# Reshaping a minibinder for a Bacillales PDZ domain-containing protein

Our target was a PDZ domain-containing protein from Bacillales.

Target sequence: NAVIAAYQKAGKQVKYSFNGIFASSVVSDMPAKGKIEVGDKIISADGKTYESAEKLIDYISSKKAGEKVTFHIERDTKEKTVVIVLKSFPDDPKRAGIGVALYTDRNVKV

Starting binder: SLRRRLILRFLRENSRLLAEYGPSFFFMKPSEYRRSRPYREIRDEVRRVLGGISEEEAEEIIENIMFNLL

Here is the predicted structure of the unmutated complex.
């Protein structure tokens, strides 16, 4: 982004406005399949909102396979609640998740 | 914003491609997946859909959409 590059060249700190976390992909053999769809906004997990995908991932990664997480999502302007049981990732069995890749939508603040 | 709308459109139009190759990329080193044919195909498609962006910008978008696994 040209605005970001210009700020970094001038030595200025770049700030972002956070617009939400969205499902960018749903893994077919993981528990979010059929409950979360591409484009869903992830509003909260277990009643808490997160300021970044990293912090949401940290929270879920601290849990174990078989634990339940309640998500509030927005789809087509409507709120939905889904409960998903965590499952170990086939390629990293020590880590449990739901099988959703996240896209973070941000605007650069000047 | 237009950028978000284009990214969400890209994600919906390419959901099968992303679902097929995304999991394999999560567990590879950047030097490995960036050289792979599926990664190059995804990057080319991001550039086609968004238009007027560099290879580096497309790779940053891929990082934002594919490498934050929940």
């Amino acid at each position: 982004n040209a605005v970001i590059a210009a700020y970094q060249k001038a030595g200025k700190q770049v700030k972002y406005s956070f617009n939400g976390i969205f499902a960018s992909s749903v893994v077919s053999d993981m528990p979010a399949k059929g409950k979360i769809e591409v484009g869903d906004k992830i509003i909260s997990a277990d009643g808490k909102t997160y300021e970044s995908a990293e912090k949401l991932i940290d929270y879920i990664s601290s849990k174990k396979a078989g634990e339940k997480v309640t998500f509030h999502i927005e789809r087509d302007t409507k709120e939905k609640t889904v409960v998903i049981v965590l499952k170990s990732f086939p390629d990293d069995p020590k880590r449990a998740g739901i099988g959703v890749a996240l896209y973070t939508d941000r605007n650069v603040k000047v | 914003s237009l950028r978000r709308r284009l990214i969400l459109r890209f994600l919906r139009e390419n959901s099968r491609l992303l679902a097929e190759y995304g999991p394999s990329f999560f567990f590879m080193k950047p030097s490995e997946y960036r050289r792979s044919r599926p990664y190059r195909e995804i990057r080319d498609e991001v550039r086609r859909v968004l238009g007027g962006i560099s290879e580096e910008e497309a790779e940053e978008i891929i990082e934002n959409i594919m490498f934050n696994l929940l």

Every structure and outcome here came from prediction rather than measurement, so real binding may differ.

## 1. F26Y

We began in the binder's first helix with F26Y, at a phenylalanine that only grazed the target's A101. Compared with the starting design, this mutation was predicted to enhance affinity. The tyrosine formed a hydrogen bond with the target's R95, which suggested that its hydroxyl had given a nonpolar ring a way to engage a polar neighbor. This variant became the current lead.

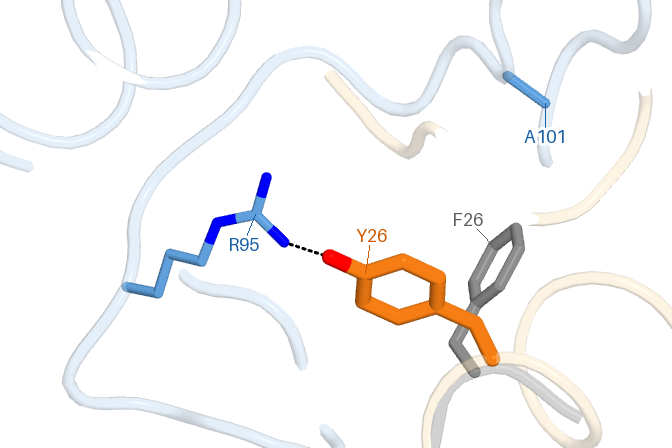
F26Y is shown with the old side chain in gray, the new one in orange, and target residues R95 and A101 in blue. Each close-up shows one of several predicted models, with close polar atoms joined by dashes; the text follows the consensus of the predictions, so the two can differ.

## 2. F27Y

Next door came F27Y, where the phenylalanine rested against the target's loop residues F89, D91 and D92. Taken on its own, the mutation appeared neutral for predicted binding, and it was not kept. Y27 stayed against D91 and D92, left F89, and hydrogen-bonded to the target's R95, while the binder's Y26 lost its own bond to that arginine. The design had probably just traded one interaction for another.

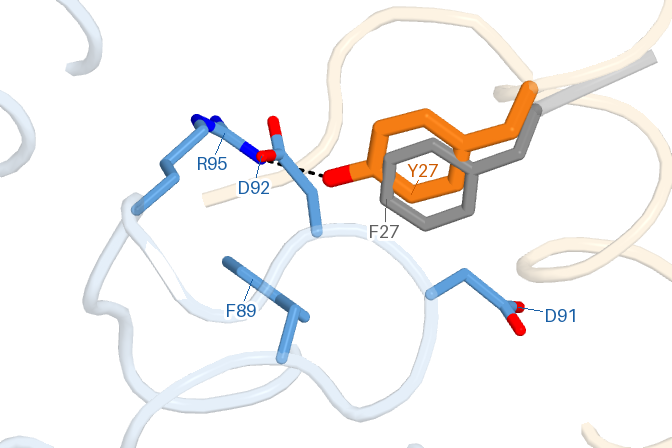
F27Y is shown with target residues F89, D91, D92 and R95.

## 3. A19E

A19E replaced a first-helix alanine whose backbone hydrogen-bonded to the target's S25. The variant showed essentially unchanged binding in the prediction, so the current lead kept its alanine. In place of the S25 bond, the glutamate lay against the target's S28, hydrogen-bonded to its side chain and backbone, and formed a salt bridge with K33. The lost bond and the cost of drawing a charge away from water may have offset those gains.

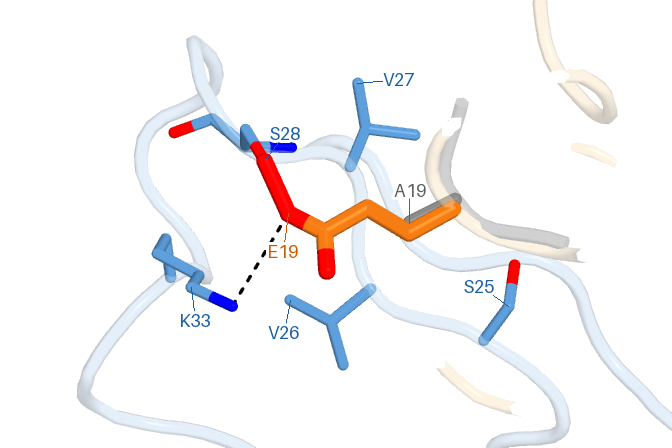
A19E appears beside target residues S25, V26, V27, S28 and K33.

## 4. G22V

A turn along the helix, G22V replaced a glycine that had no consistent contact with the target. Carrying this mutation, the design was predicted to be a far stronger binder than the current lead. The valine settled against A101 on a target strand. It plausibly filled a small hydrophobic gap, and replacing a flexible glycine may also have steadied the helix. The current lead now carried G22V/F26Y.

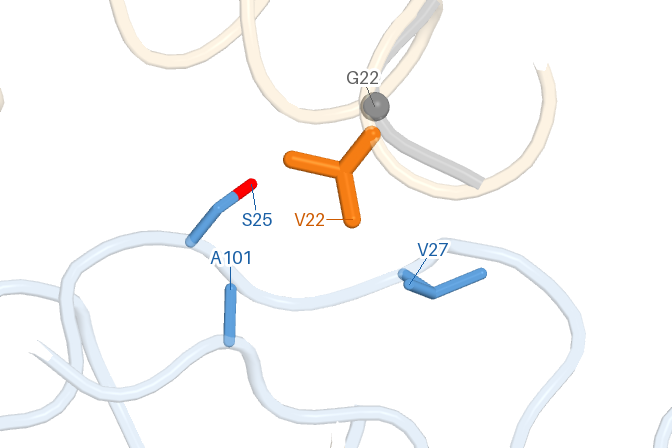
G22V is shown with target residues S25, V27 and A101.

## 5. V22I

V22I added one carbon to that valine, which sat against the target's A101. With isoleucine introduced, binding was expected to weaken, and valine stayed. I22 still touched A101, but the bond between the binder's Y26 and the target's R95 disappeared. The extra bulk may have nudged the helix enough to disturb a contact one turn away.

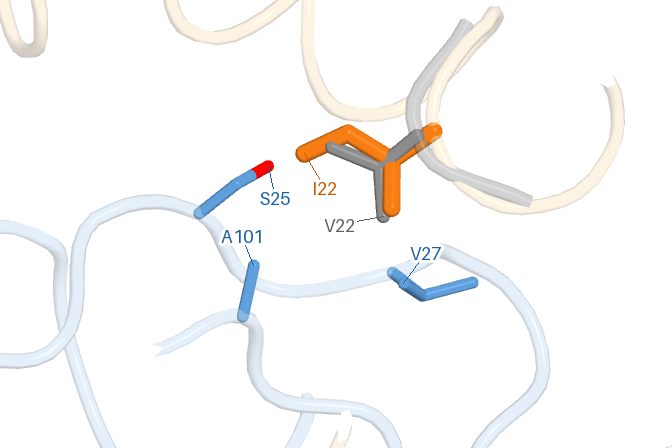
V22I appears with target residues S25, V27 and A101.

## 6. L18H

L18H changed a first-helix leucine that only brushed the target's S24 and S25. Compared with the current lead, it was predicted to reduce affinity sharply, and it was dropped.

Histidine brushed the same serines, so we had to look elsewhere. The binder's S1, R4 and L8 gained contacts with the target's D105, Y103 and G39, respectively, while its A19 lost the bond to S25 and its V22 left A101. That pattern suggested that the helix had shifted without the leucine to seat it.

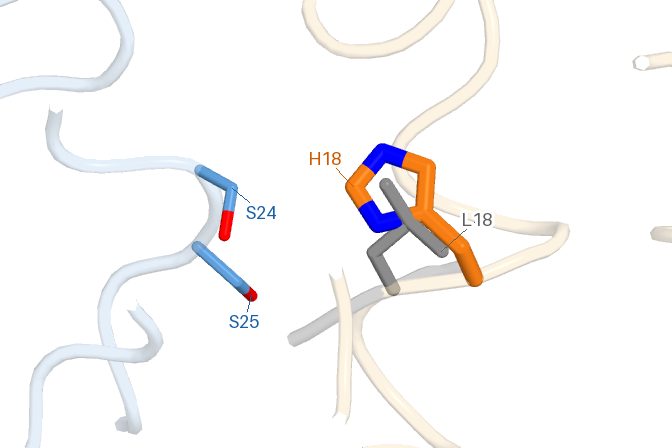
L18H is shown beside target residues S24 and S25.

## 7. L70G

At the binder's C terminus, L70G removed a side chain nestled among the target's L56, I57, I60, F71, I98 and L102. The leucine's backbone also hydrogen-bonded to the target's backbone at I98, G99 and V100. By itself, the mutation appeared to disfavor binding in the prediction, so leucine stayed.

Glycine preserved the backbone bonds but vacated the hydrophobic pocket. The binder's N64 also lost its contacts with the target's Y103 and T104, and its N68 no longer leaned on L102. The leucine probably both filled the pocket and steadied the stretch before it.

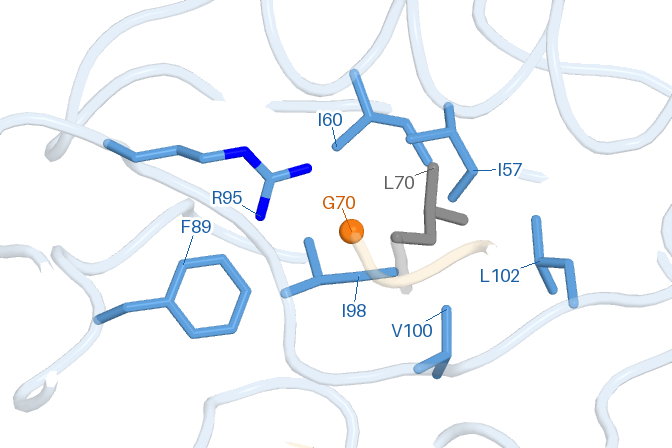
L70G appears among target residues I57, I60, F89, R95, I98, V100 and L102.

## 8. F27L

Back in the first helix, F27L replaced the ring that lay against the target's F89, D91 and D92. The variant showed about the same computed binding and was not adopted. Leucine retained only the D91 contact. With phenylalanine, tyrosine and leucine faring alike, neither an aromatic ring nor contact with F89 seemed essential here.

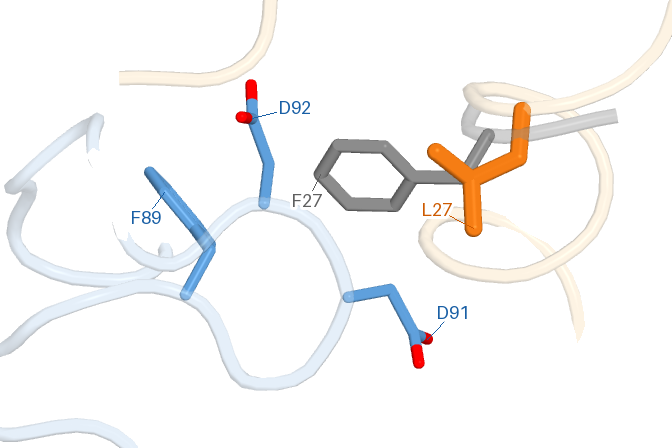
F27L is shown with target residues F89, D91 and D92.

## 9. N68F

N68F took us to the binder's tail, where the asparagine touched the target's A53 and L102 and paired with L102 backbone to backbone. With this mutation, the design was predicted to be a much weaker binder than the current lead, and it was set aside.

Phenylalanine kept the backbone bond and the A53 contact, but lay against the target's E54 and I57 instead of L102. Those contacts alone did not explain so large a loss. Perhaps a bulky nonpolar ring was a poor fit beside the charged E54.

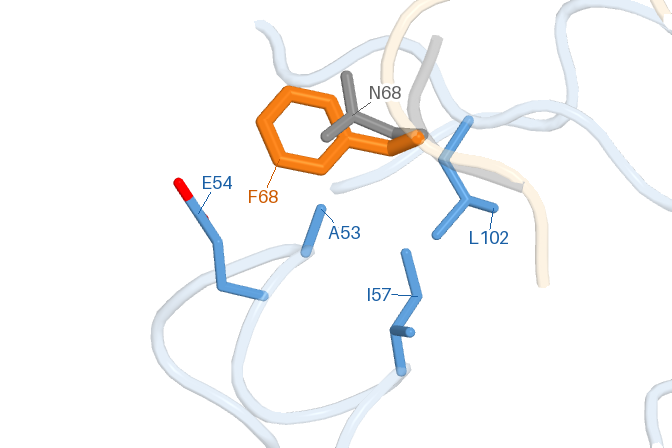
N68F appears with target residues A53, E54, I57 and L102.

## 10. A19Y

A19Y returned to the first-helix alanine with the backbone bond to the target's S25. Once tyrosine was introduced, binding was expected to weaken greatly, and the current lead stood. The tyrosine could not be placed reliably, which left us no contacts to interpret. Since glutamate had been tolerated, length alone was an unlikely cause, but a rigid ring may have been harder to accommodate than a flexible polar chain.

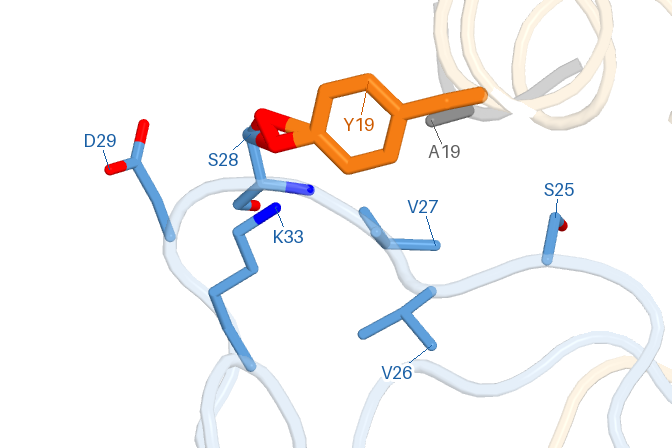
A19Y is shown with target residues S25, V26, V27, S28, D29 and K33.

## 11. L11W

Earlier in that helix, L11W replaced a leucine resting on the target's strand residue S24. Relative to the current lead, it was predicted to reduce affinity severely, and it went no further. The prediction gave no dependable position for the tryptophan. One possibility was that its broad double ring needed more room than the helix and strand allowed.

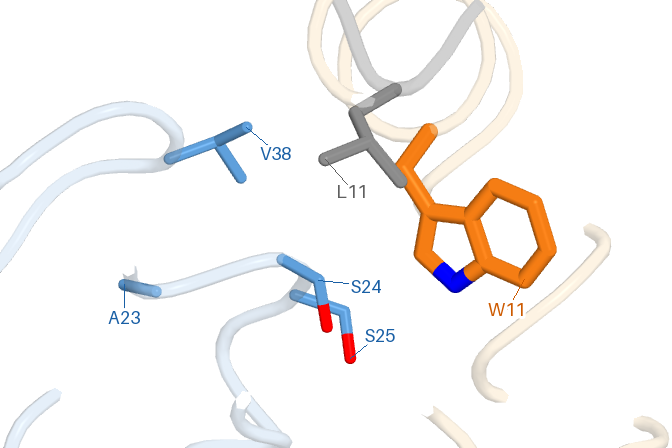
L11W appears beside target residues A23, S24, S25 and V38.

## 12. V22A

V22A trimmed the binder's valine facing the target's A101. Taken alone, it appeared to strongly disfavor modelled binding, so valine remained. Alanine lost A101 and only skimmed the target's S25, and the hydrogen bonds from the binder's A19 and Y26 to the target both vanished. Together, the variants suggested a narrow size preference, with glycine and alanine too small and isoleucine too large.

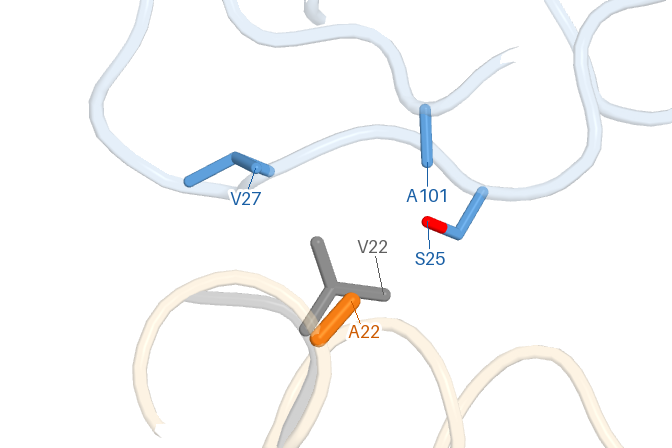
V22A is shown with target residues S25, V27 and A101.

## 13. Y26F

Y26F reversed our first mutation, taking the hydroxyl from the tyrosine that hydrogen-bonded to the target's R95. The variant showed much the same predicted binding, and the current lead kept tyrosine. Phenylalanine now lay against R95, a contact it had lacked at the start. With V22 in place, the helix may have been seated well enough for either ring to serve.

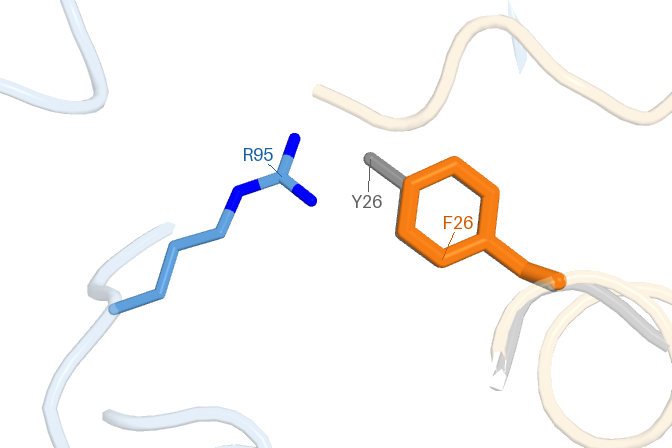
Y26F appears next to target residue R95.

## 14. L18A

L18A shortened the first-helix leucine that lightly touched the target's S24 and S25. Carrying alanine there, the design was expected to bind far more weakly than the current lead, and it was discarded.

A18 only grazed S25. The binder's A19, F27 and N64 lost their respective contacts with the target's S25, F89 and T104, while its R4 and L8 again picked up Y103 and G39. The resemblance to L18H suggested that leucine supported the binder's own shape or alignment, despite having so little direct contact.

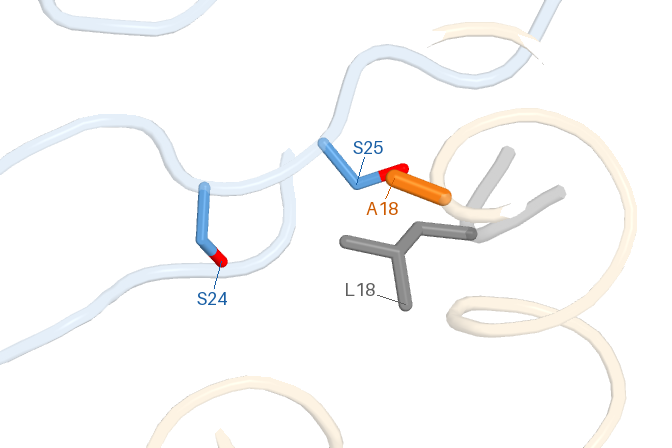
L18A is shown beside target residues S24 and S25.

## 15. A19I

A19I put a branched hydrophobic side chain on the binder position whose backbone bonded to the target's S25. With this change, binding was predicted to weaken greatly, and alanine stayed. Isoleucine made only glancing contact with the target's V26. The S25 bond was gone, as were the links from the binder's Y26 and F27 to the target's R95 and F89. Branching so near the backbone may have held the helix away from the target.

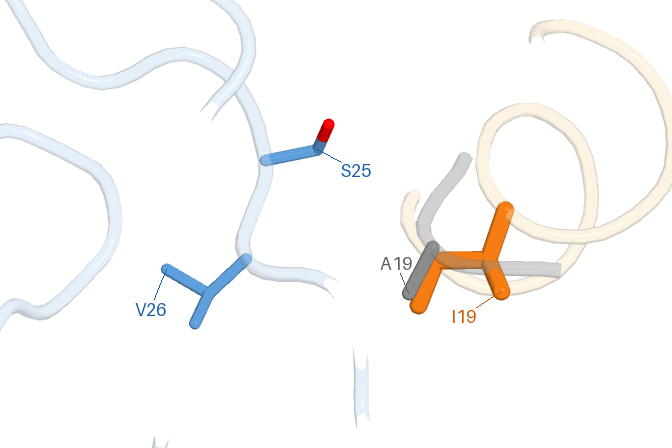
A19I appears with target residues S25 and V26.

## 16. I7N

Near the start of the first helix, I7N replaced an isoleucine lying against the target's Y103. Compared with the current lead, it was predicted to reduce affinity steeply, and it was not kept. No trustworthy placement emerged for the asparagine, so contacts could not supply a reason. A polar amide was probably a poor substitute for a hydrocarbon surface against that aromatic ring.

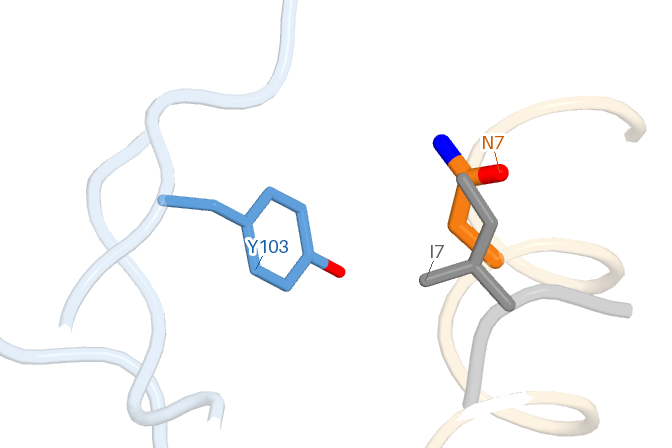
I7N is shown next to target residue Y103.

## What this target wanted from a binder

The best design overall carried G22V/F26Y. It had a confidently modelled interface and was predicted to bind far better than the starting design.

Final binder: SLRRRLILRFLRENSRLLAEYVPSFYFMKPSEYRRSRPYREIRDEVRRVLGGISEEEAEEIIENIMFNLL

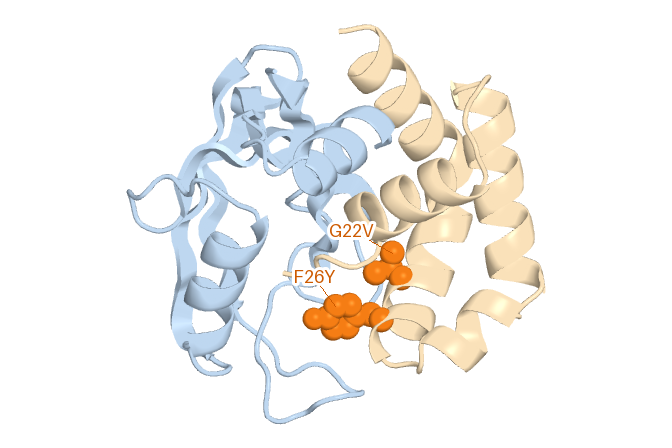
The final complex is shown with the target in pale blue, the binder in pale orange, and the G22V/F26Y side chains as orange spheres.

So what should we take away? At the binder's tail, the predictions favored backbone pairing with the target and a terminal leucine, L70, in the hydrophobic pocket. At position 68, they much preferred a small polar asparagine to phenylalanine. The binder's N64, I65 and L69 also met the target, and its R4 formed a salt bridge with the target's D105, but those positions went untested.

Along the binder's first helix, the predictions favored hydrophobic side chains of well-matched size: I7 against the target's Y103, L11 against S24, V22 against A101, and L18 as a likely support. Position 19 accepted alanine or glutamate, position 26 took tyrosine or phenylalanine once V22 was present, and position 27 tolerated either ring or leucine.

They argued against stripping the side chain from position 70, making 7 polar, replacing the leucine at 18, putting a bulky ring at 11, 19 or 68 or an isoleucine at 19, and going either smaller or larger than valine at 22.